Nanobody variants against a Bacillota iron chaperone

The target is an iron chaperone from Bacillota.

Target sequence: MYKNFEEYIFKIENEKIKEKLIKIFEWIEENYPMLDTRIAWNQPMFTHHGTFIIGFSFATSHISVAPEWNVIDIFREEIENSGYKTGKKIFRITLKDELPFGILKDILDFTIDDKKEILTFWKPQEKKEC

Starting nanobody, numbered sequentially along its chain: QVQLVETGGGLVQTGGSLRLSCKASGRTSSILAMGWFRQAPGKERDFVAKIRWFSGSTTYADSVKGRFTISRDNASNMVYLLMNNLKPEDTAVYYCAANVRLFKNFTQPENIDYWGQGTQVTVSS

All structures and binding effects described here, however plausible, are computed predictions rather than measurements.

1. The first variant combines p.Leu32Glu in CDR1 with p.Lys104Val in CDR3. Binder Leu32 rests against target Ile22, while binder Lys104 only grazes target Glu29. The variant ranks far worse than the start and is dropped. No reliable binding pose emerges. A carboxylate may be a poor partner for the nonpolar Ile22, though either swap could be responsible.

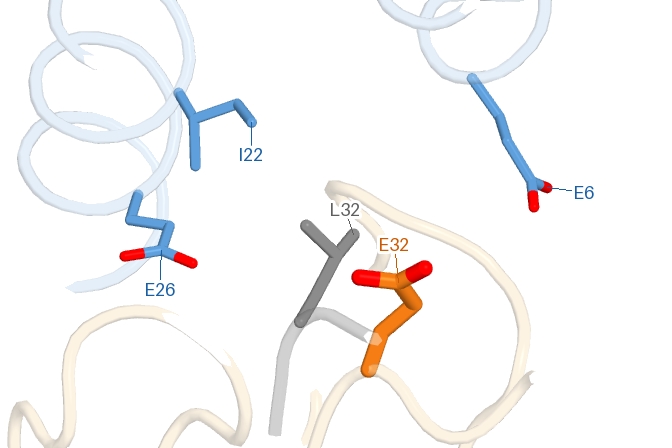
The p.Leu32Glu swap beside target Glu6, Ile22 and Glu26, with the old side chain gray, the new one orange and target residues blue. In every panel, a dashed line is a polar contact in that particular model; some don't hold up in repeat predictions, and the text doesn't count them.

2. Two CDR2 neighbours change in p.Phe54Leu and p.Ser55Pro. Binder Phe54 lies against Glu19 and Ile22 on a target helix, and binder Ser55 brushes target Lys23 and Glu26. Predicted affinity falls sharply, so the starting design stays. The new contacts are uncertain. Leucine lacks the flat face of the ring, and proline may distort the loop.

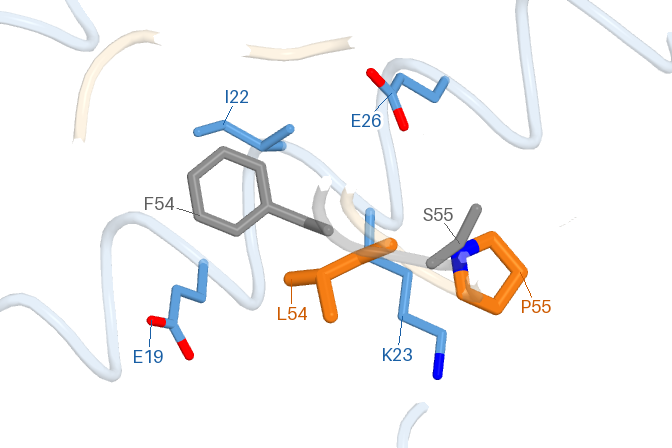
The p.Phe54Leu and p.Ser55Pro swaps with target Glu19, Ile22, Lys23 and Glu26.

3. This variant carries p.Ser30Val in CDR1 and p.Arg101Thr in CDR3. The old residues make only light contact, the serine with target Phe10 and the arginine with target Glu6. The ranking is essentially unchanged, and neither swap is kept. Binder Val30 and Thr101 each sit more closely against those same partners, so the contacts do not explain the lack of gain.

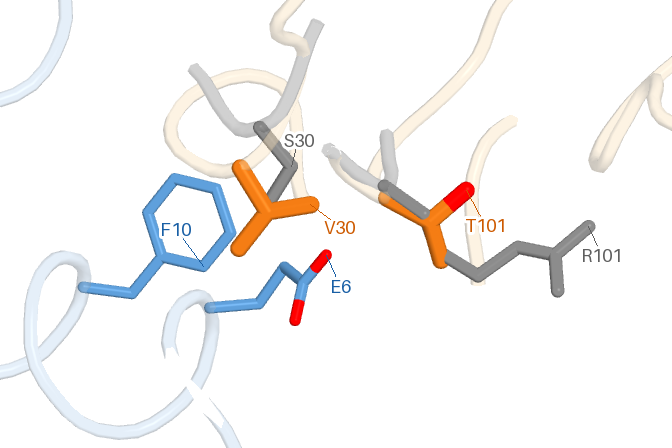
The p.Ser30Val and p.Arg101Thr swaps near target Glu6 and Phe10.

4. Next, p.Phe54Met is paired with p.Leu102Ile in CDR3. Binder Phe54 covers target Glu19 and Ile22. Binder Leu102 contacts target Glu6 and Phe25 and forms a backbone hydrogen bond to that glutamate. The variant is predicted to bind worse and is set aside. It cannot be placed reliably on the target. Methionine is more flexible than a ring, and isoleucine branches nearer the backbone than leucine, so either could loosen the fit.

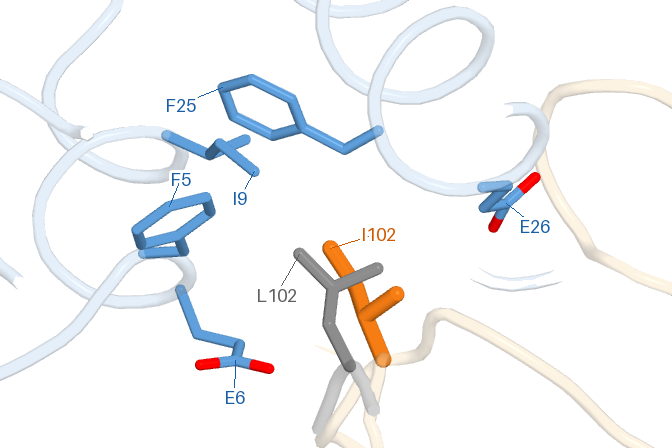
The p.Leu102Ile swap among target Phe5, Glu6, Ile9, Phe25 and Glu26.

5. The swaps p.Phe54Trp and p.Ser55Gln enlarge the CDR2 ring that meets target Glu19 and Ile22 and the serine that skims target Lys23 and Glu26. The predicted effect is strongly negative, and both are discarded. With no trustworthy pose to inspect, one possible reason is that the larger side chains crowd the helix.

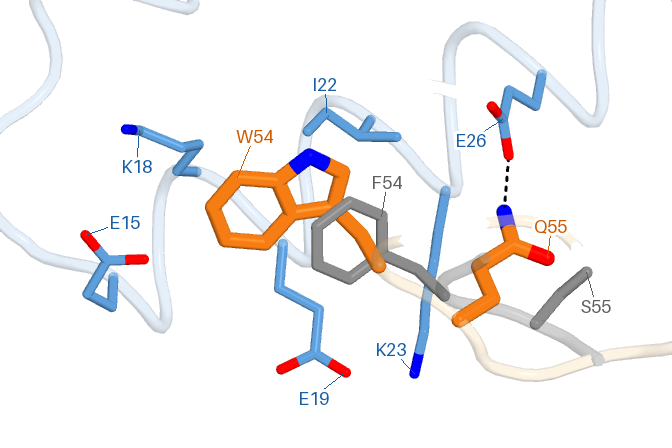
The p.Phe54Trp and p.Ser55Gln swaps with target Glu15, Lys18, Glu19, Ile22, Lys23 and Glu26.

6. In CDR3, p.Leu102Pro accompanies p.Phe103His. Binder Leu102 touches target Glu6 and Phe25, while binder Phe103 nestles among target Phe5, Glu29, Thr37 and Phe46, where helices meet strands. They make backbone hydrogen bonds to target Glu6 and Glu29, respectively. This pair ranks far worse and is not kept. The bound arrangement is unresolved. Proline has no backbone NH to donate and restricts the loop, and histidine may be too polar for a site lined with phenyl rings.

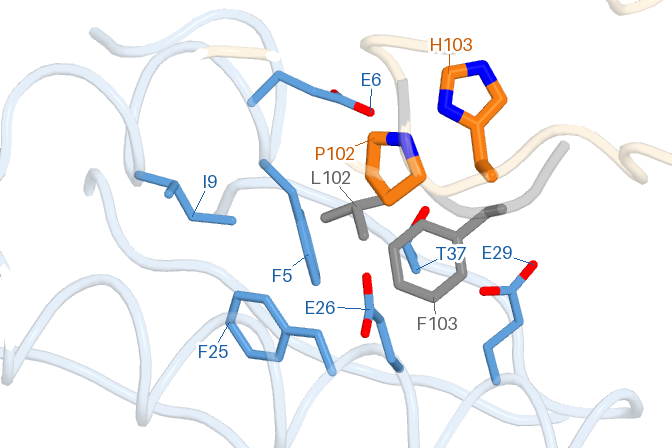
The p.Leu102Pro and p.Phe103His variant laid onto the earlier design's pose, with target Phe5, Glu6, Phe25, Glu29 and Thr37.

7. The CDR2 swaps here are p.Arg52Asn and p.Phe54Ser. Binder Arg52 lies along target Glu26 and forms salt bridges with it, Glu29 and Glu30, while binder Phe54 meets target Glu19 and Ile22. Predicted affinity falls steeply, leaving the start as the best design so far. No dependable complex is modelled. The short, neutral replacements probably give up both charge pairing and nonpolar contact, though their shares cannot be separated.

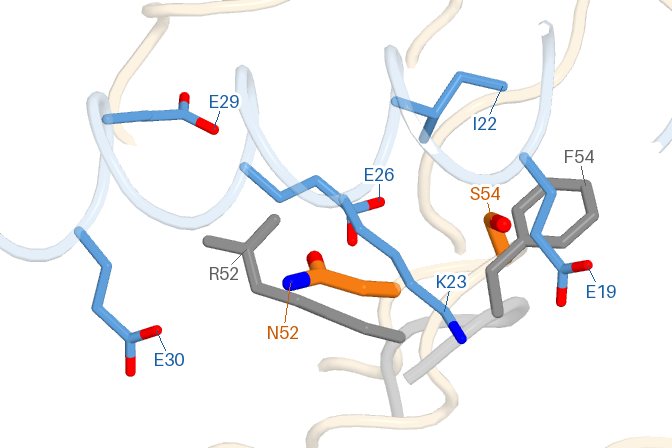
The p.Arg52Asn and p.Phe54Ser swaps facing target Glu19, Ile22, Lys23, Glu26, Glu29 and Glu30.

8. This variant joins p.Ser29Gly in CDR1 to p.Phe103Leu. Binder Ser29 just reaches target Phe10, whereas binder Phe103 occupies the site formed by target Phe5, Glu29, Thr37 and Phe46. It ranks worse and is dropped. Its contacts cannot be assigned with confidence. Leucine remains hydrophobic but may fill the site less well than a ring, and glycine may make CDR1 more mobile.

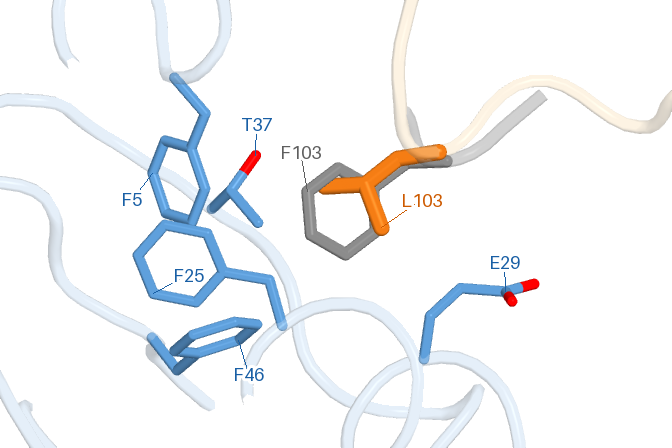
The p.Phe103Leu swap among target Phe5, Phe25, Glu29, Thr37 and Phe46.

9. Now p.Phe103Leu comes with p.Leu102Tyr. These replace the binder ring beside target Phe5 and Phe46 and the binder leucine beside target Glu6 and Phe25. The result is predicted to bind far worse than the start, which is retained. The pose is again uncertain. An aromatic residue one position earlier apparently cannot stand in for binder Phe103, and tyrosine may be too bulky there.

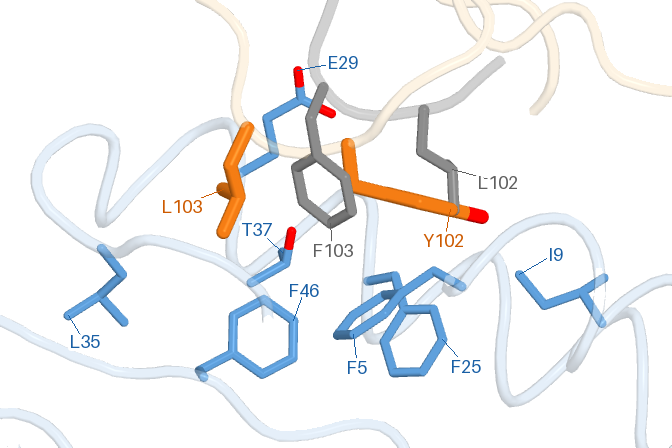
The p.Leu102Tyr and p.Phe103Leu swaps with target Phe5, Ile9, Phe25, Glu29, Leu35, Thr37 and Phe46.

10. With p.Phe54Val and p.Ser55Thr, two beta-branched residues enter CDR2. The original phenylalanine leans on target Glu19 and Ile22, and the serine lightly meets target Lys23 and Glu26. The predicted effect is large and negative, so neither swap goes forward. No clear binding mode appears. Valine may be too short to cover the helix surface that the ring reaches.

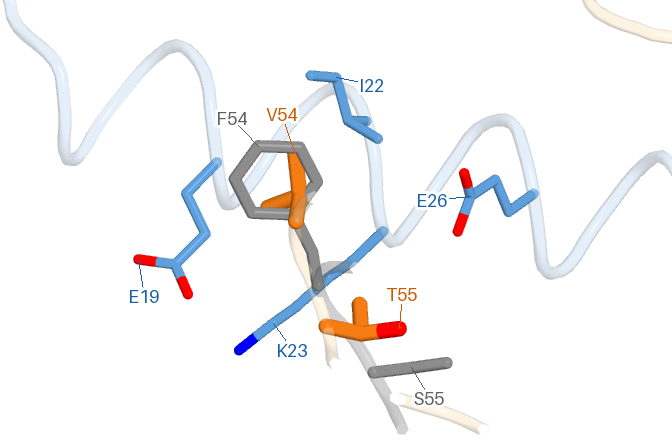
The p.Phe54Val and p.Ser55Thr swaps beside target Glu19, Ile22, Lys23 and Glu26.

11. The swaps p.Ser30Glu and p.Phe54Tyr alter CDR1 and CDR2 together. Binder Ser30 grazes target Phe10, and binder Phe54 rests on target Glu19 and Ile22. The variant ranks better and becomes the best design so far, carrying both swaps forward. Binder Glu30 now lies against target Phe10, perhaps through its methylene groups, while binder Tyr54 keeps the old ring's partners. Tyrosine preserves the flat shape and adds a hydroxyl that may suit the charged surroundings, but neither swap can be credited alone.

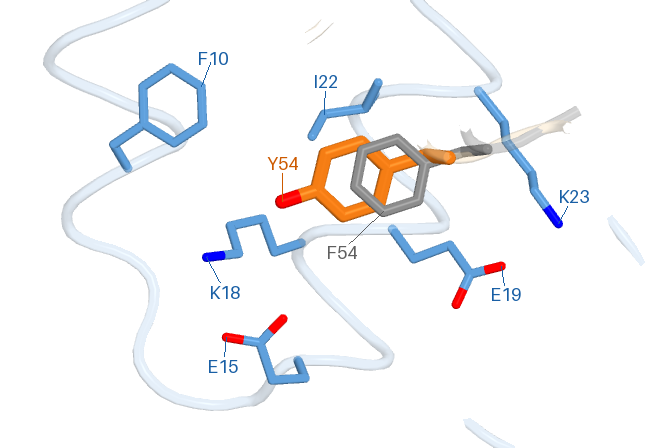
The p.Phe54Tyr swap with target Phe10, Glu15, Lys18, Glu19, Ile22 and Lys23.

12. On this new background, p.Glu30Asn is combined with p.Gln108Lys in CDR3. Binder Glu30 contacts target Phe10, and binder Gln108 has no consistent partner on the target. Predicted affinity stays about level, and the swaps are not adopted. Binder Asn30 still meets target Phe10, while binder Lys108 makes no lasting contact. This suggests that position 30 does not require a negative charge.

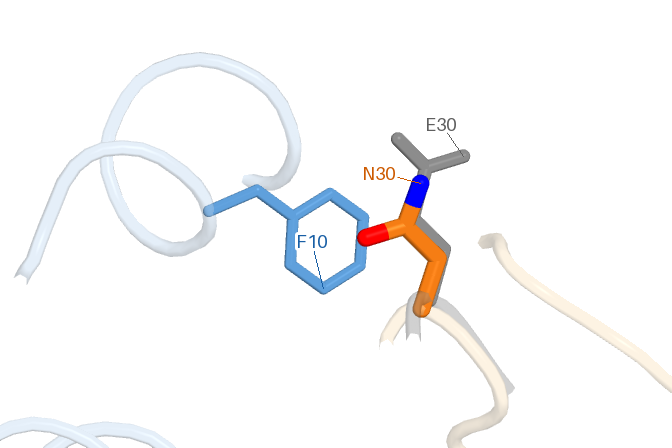
The p.Glu30Asn swap next to target Phe10.

13. Two CDR3 residues change in p.Val100His and p.Phe103Asn. Binder Val100 brushes target Glu6 and Phe10, and binder Phe103 sits among target Phe5, Glu29, Thr37 and Phe46. Against the best design so far, this variant ranks far worse and is discarded. Binder His100 touches as lightly as the valine does. Binder Asn103 contacts target Glu29 and makes a backbone hydrogen bond to it, but loses target Phe5, Thr37 and Phe46. Vacating that largely nonpolar site is the likelier cause.

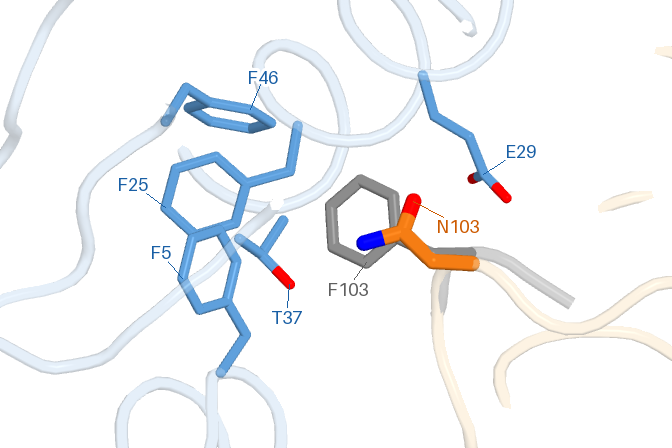
The p.Phe103Asn swap with target Phe5, Phe25, Glu29, Thr37 and Phe46.

14. This variant combines p.Leu32Asn with the reversion p.Tyr54Phe. In the best design so far, binder Leu32 spans target Phe10 and Ile22, and binder Tyr54 covers target Glu19 and Ile22. There is a large fall in predicted affinity, and both swaps are dropped. The variant has no well-defined pose. Since the starting design accommodates Phe54, suspicion falls mainly on the polar asparagine, which replaces a leucine between two hydrophobic target residues.

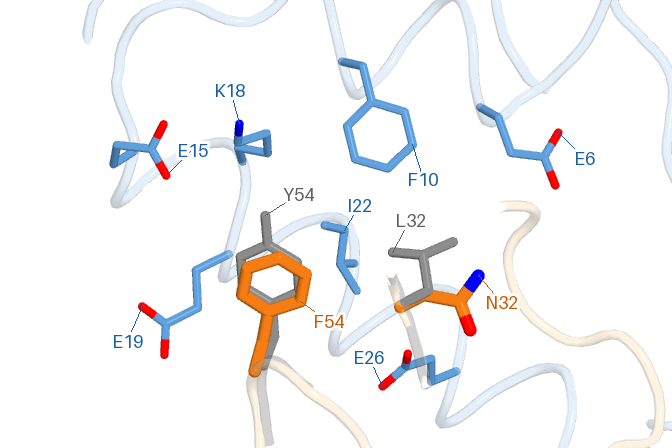
The p.Leu32Asn and p.Tyr54Phe variant laid onto the earlier design's pose, with target Phe10, Lys18, Glu19, Ile22 and Glu26.

15. Adjacent CDR3 positions receive p.Asn99Ser and p.Val100Arg. Binder Asn99 makes no persistent target contact, and binder Val100 only skims target Glu6 and Phe10. Predicted affinity rises, and both swaps join the best design so far. Binder Ser99 also lacks a regular partner, but binder Arg100 settles against target Phe10. Elsewhere, binder Ser29 gains a backbone hydrogen bond to target Lys18, and binder Leu32 and Leu102 both reach target Ile9. Arginine's long chain and flat cationic tip can suit an aromatic ring. The additional contacts suggest that the loops also seat differently, an effect that could come from either swap.

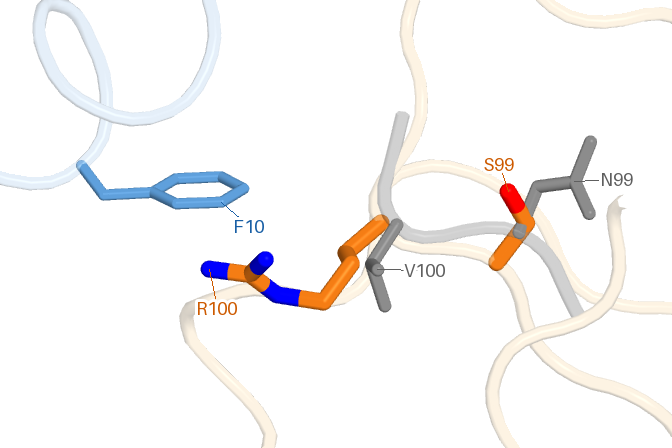
The p.Asn99Ser and p.Val100Arg swaps with target Phe10.

16. Here p.Ser29Ala is paired with p.Leu102Val. Binder Ser29 has its backbone hydrogen bond to target Lys18. Binder Leu102 fits against target Phe5, Glu6 and Ile9, with a backbone hydrogen bond to the glutamate. The variant is predicted to bind far worse and is not kept. Binder Ala29 has no stable contact. Binder Val102 retains the bond to target Glu6 but lies against target Phe25 and Glu26 instead, and binder Leu32 loses target Ile9. The shorter valine may fail to reach the leucine's patch, although the lost CDR1 bond could also matter.

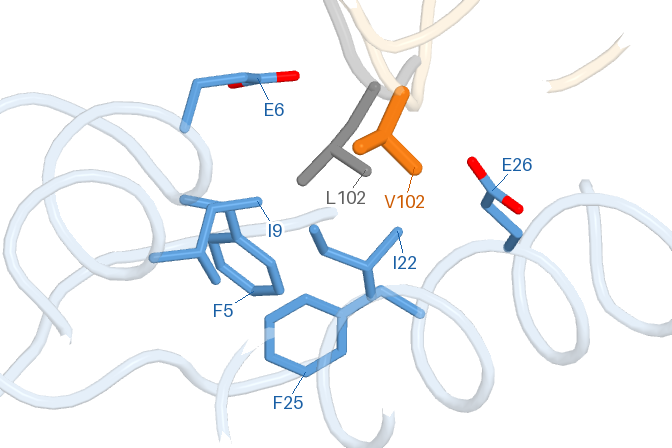
The p.Leu102Val swap among target Phe5, Glu6, Ile9, Ile22, Phe25 and Glu26.

The best design overall is variant 15, which carries p.Ser30Glu, p.Phe54Tyr, p.Asn99Ser and p.Val100Arg. It ranks far better than the start, and its interface is predicted with moderate confidence.

Final sequence: QVQLVETGGGLVQTGGSLRLSCKASGRTSEILAMGWFRQAPGKERDFVAKIRWYSGSTTYADSVKGRFTISRDNASNMVYLLMNNLKPEDTAVYYCAASRRLFKNFTQPENIDYWGQGTQVTVSS

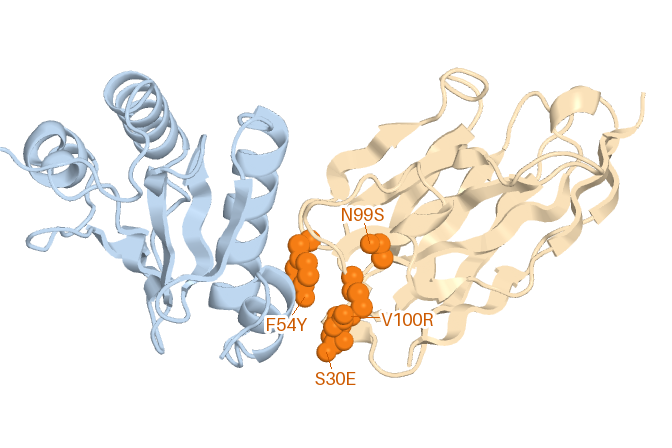
The whole final complex, with the target pale blue, the binder pale orange and side chains that differ from the start as orange spheres.

Because every variant contains two swaps, preferences at single positions are inferences. In CDR3, the predictions favor phenylalanine at binder position 103, among target Phe5, Glu29, Thr37 and Phe46. They also favor leucine at 102, against target Phe5 and Ile9 and with a backbone hydrogen bond to target Glu6. In CDR1, a hydrophobic Leu32 suits target Ile9, Phe10 and Ile22. In CDR2, the favored residues are a positively charged Arg52 facing target Glu26, Glu29 and Glu30, and a single aromatic ring at 54, tyrosine in the best design, over target Glu19 and Ile22.

Around this core, the predictions favor binder Arg100 against target Phe10, together with binder Ser99, and keeping binder Ser29 near target Lys18. Binder position 30 appears to tolerate varied side chains. The predictions argue against polar residues at binder position 32, losing the charge at 52, a nonaromatic residue or tryptophan at 54, and any of the tested replacements at 102 and 103, even those that remain hydrophobic.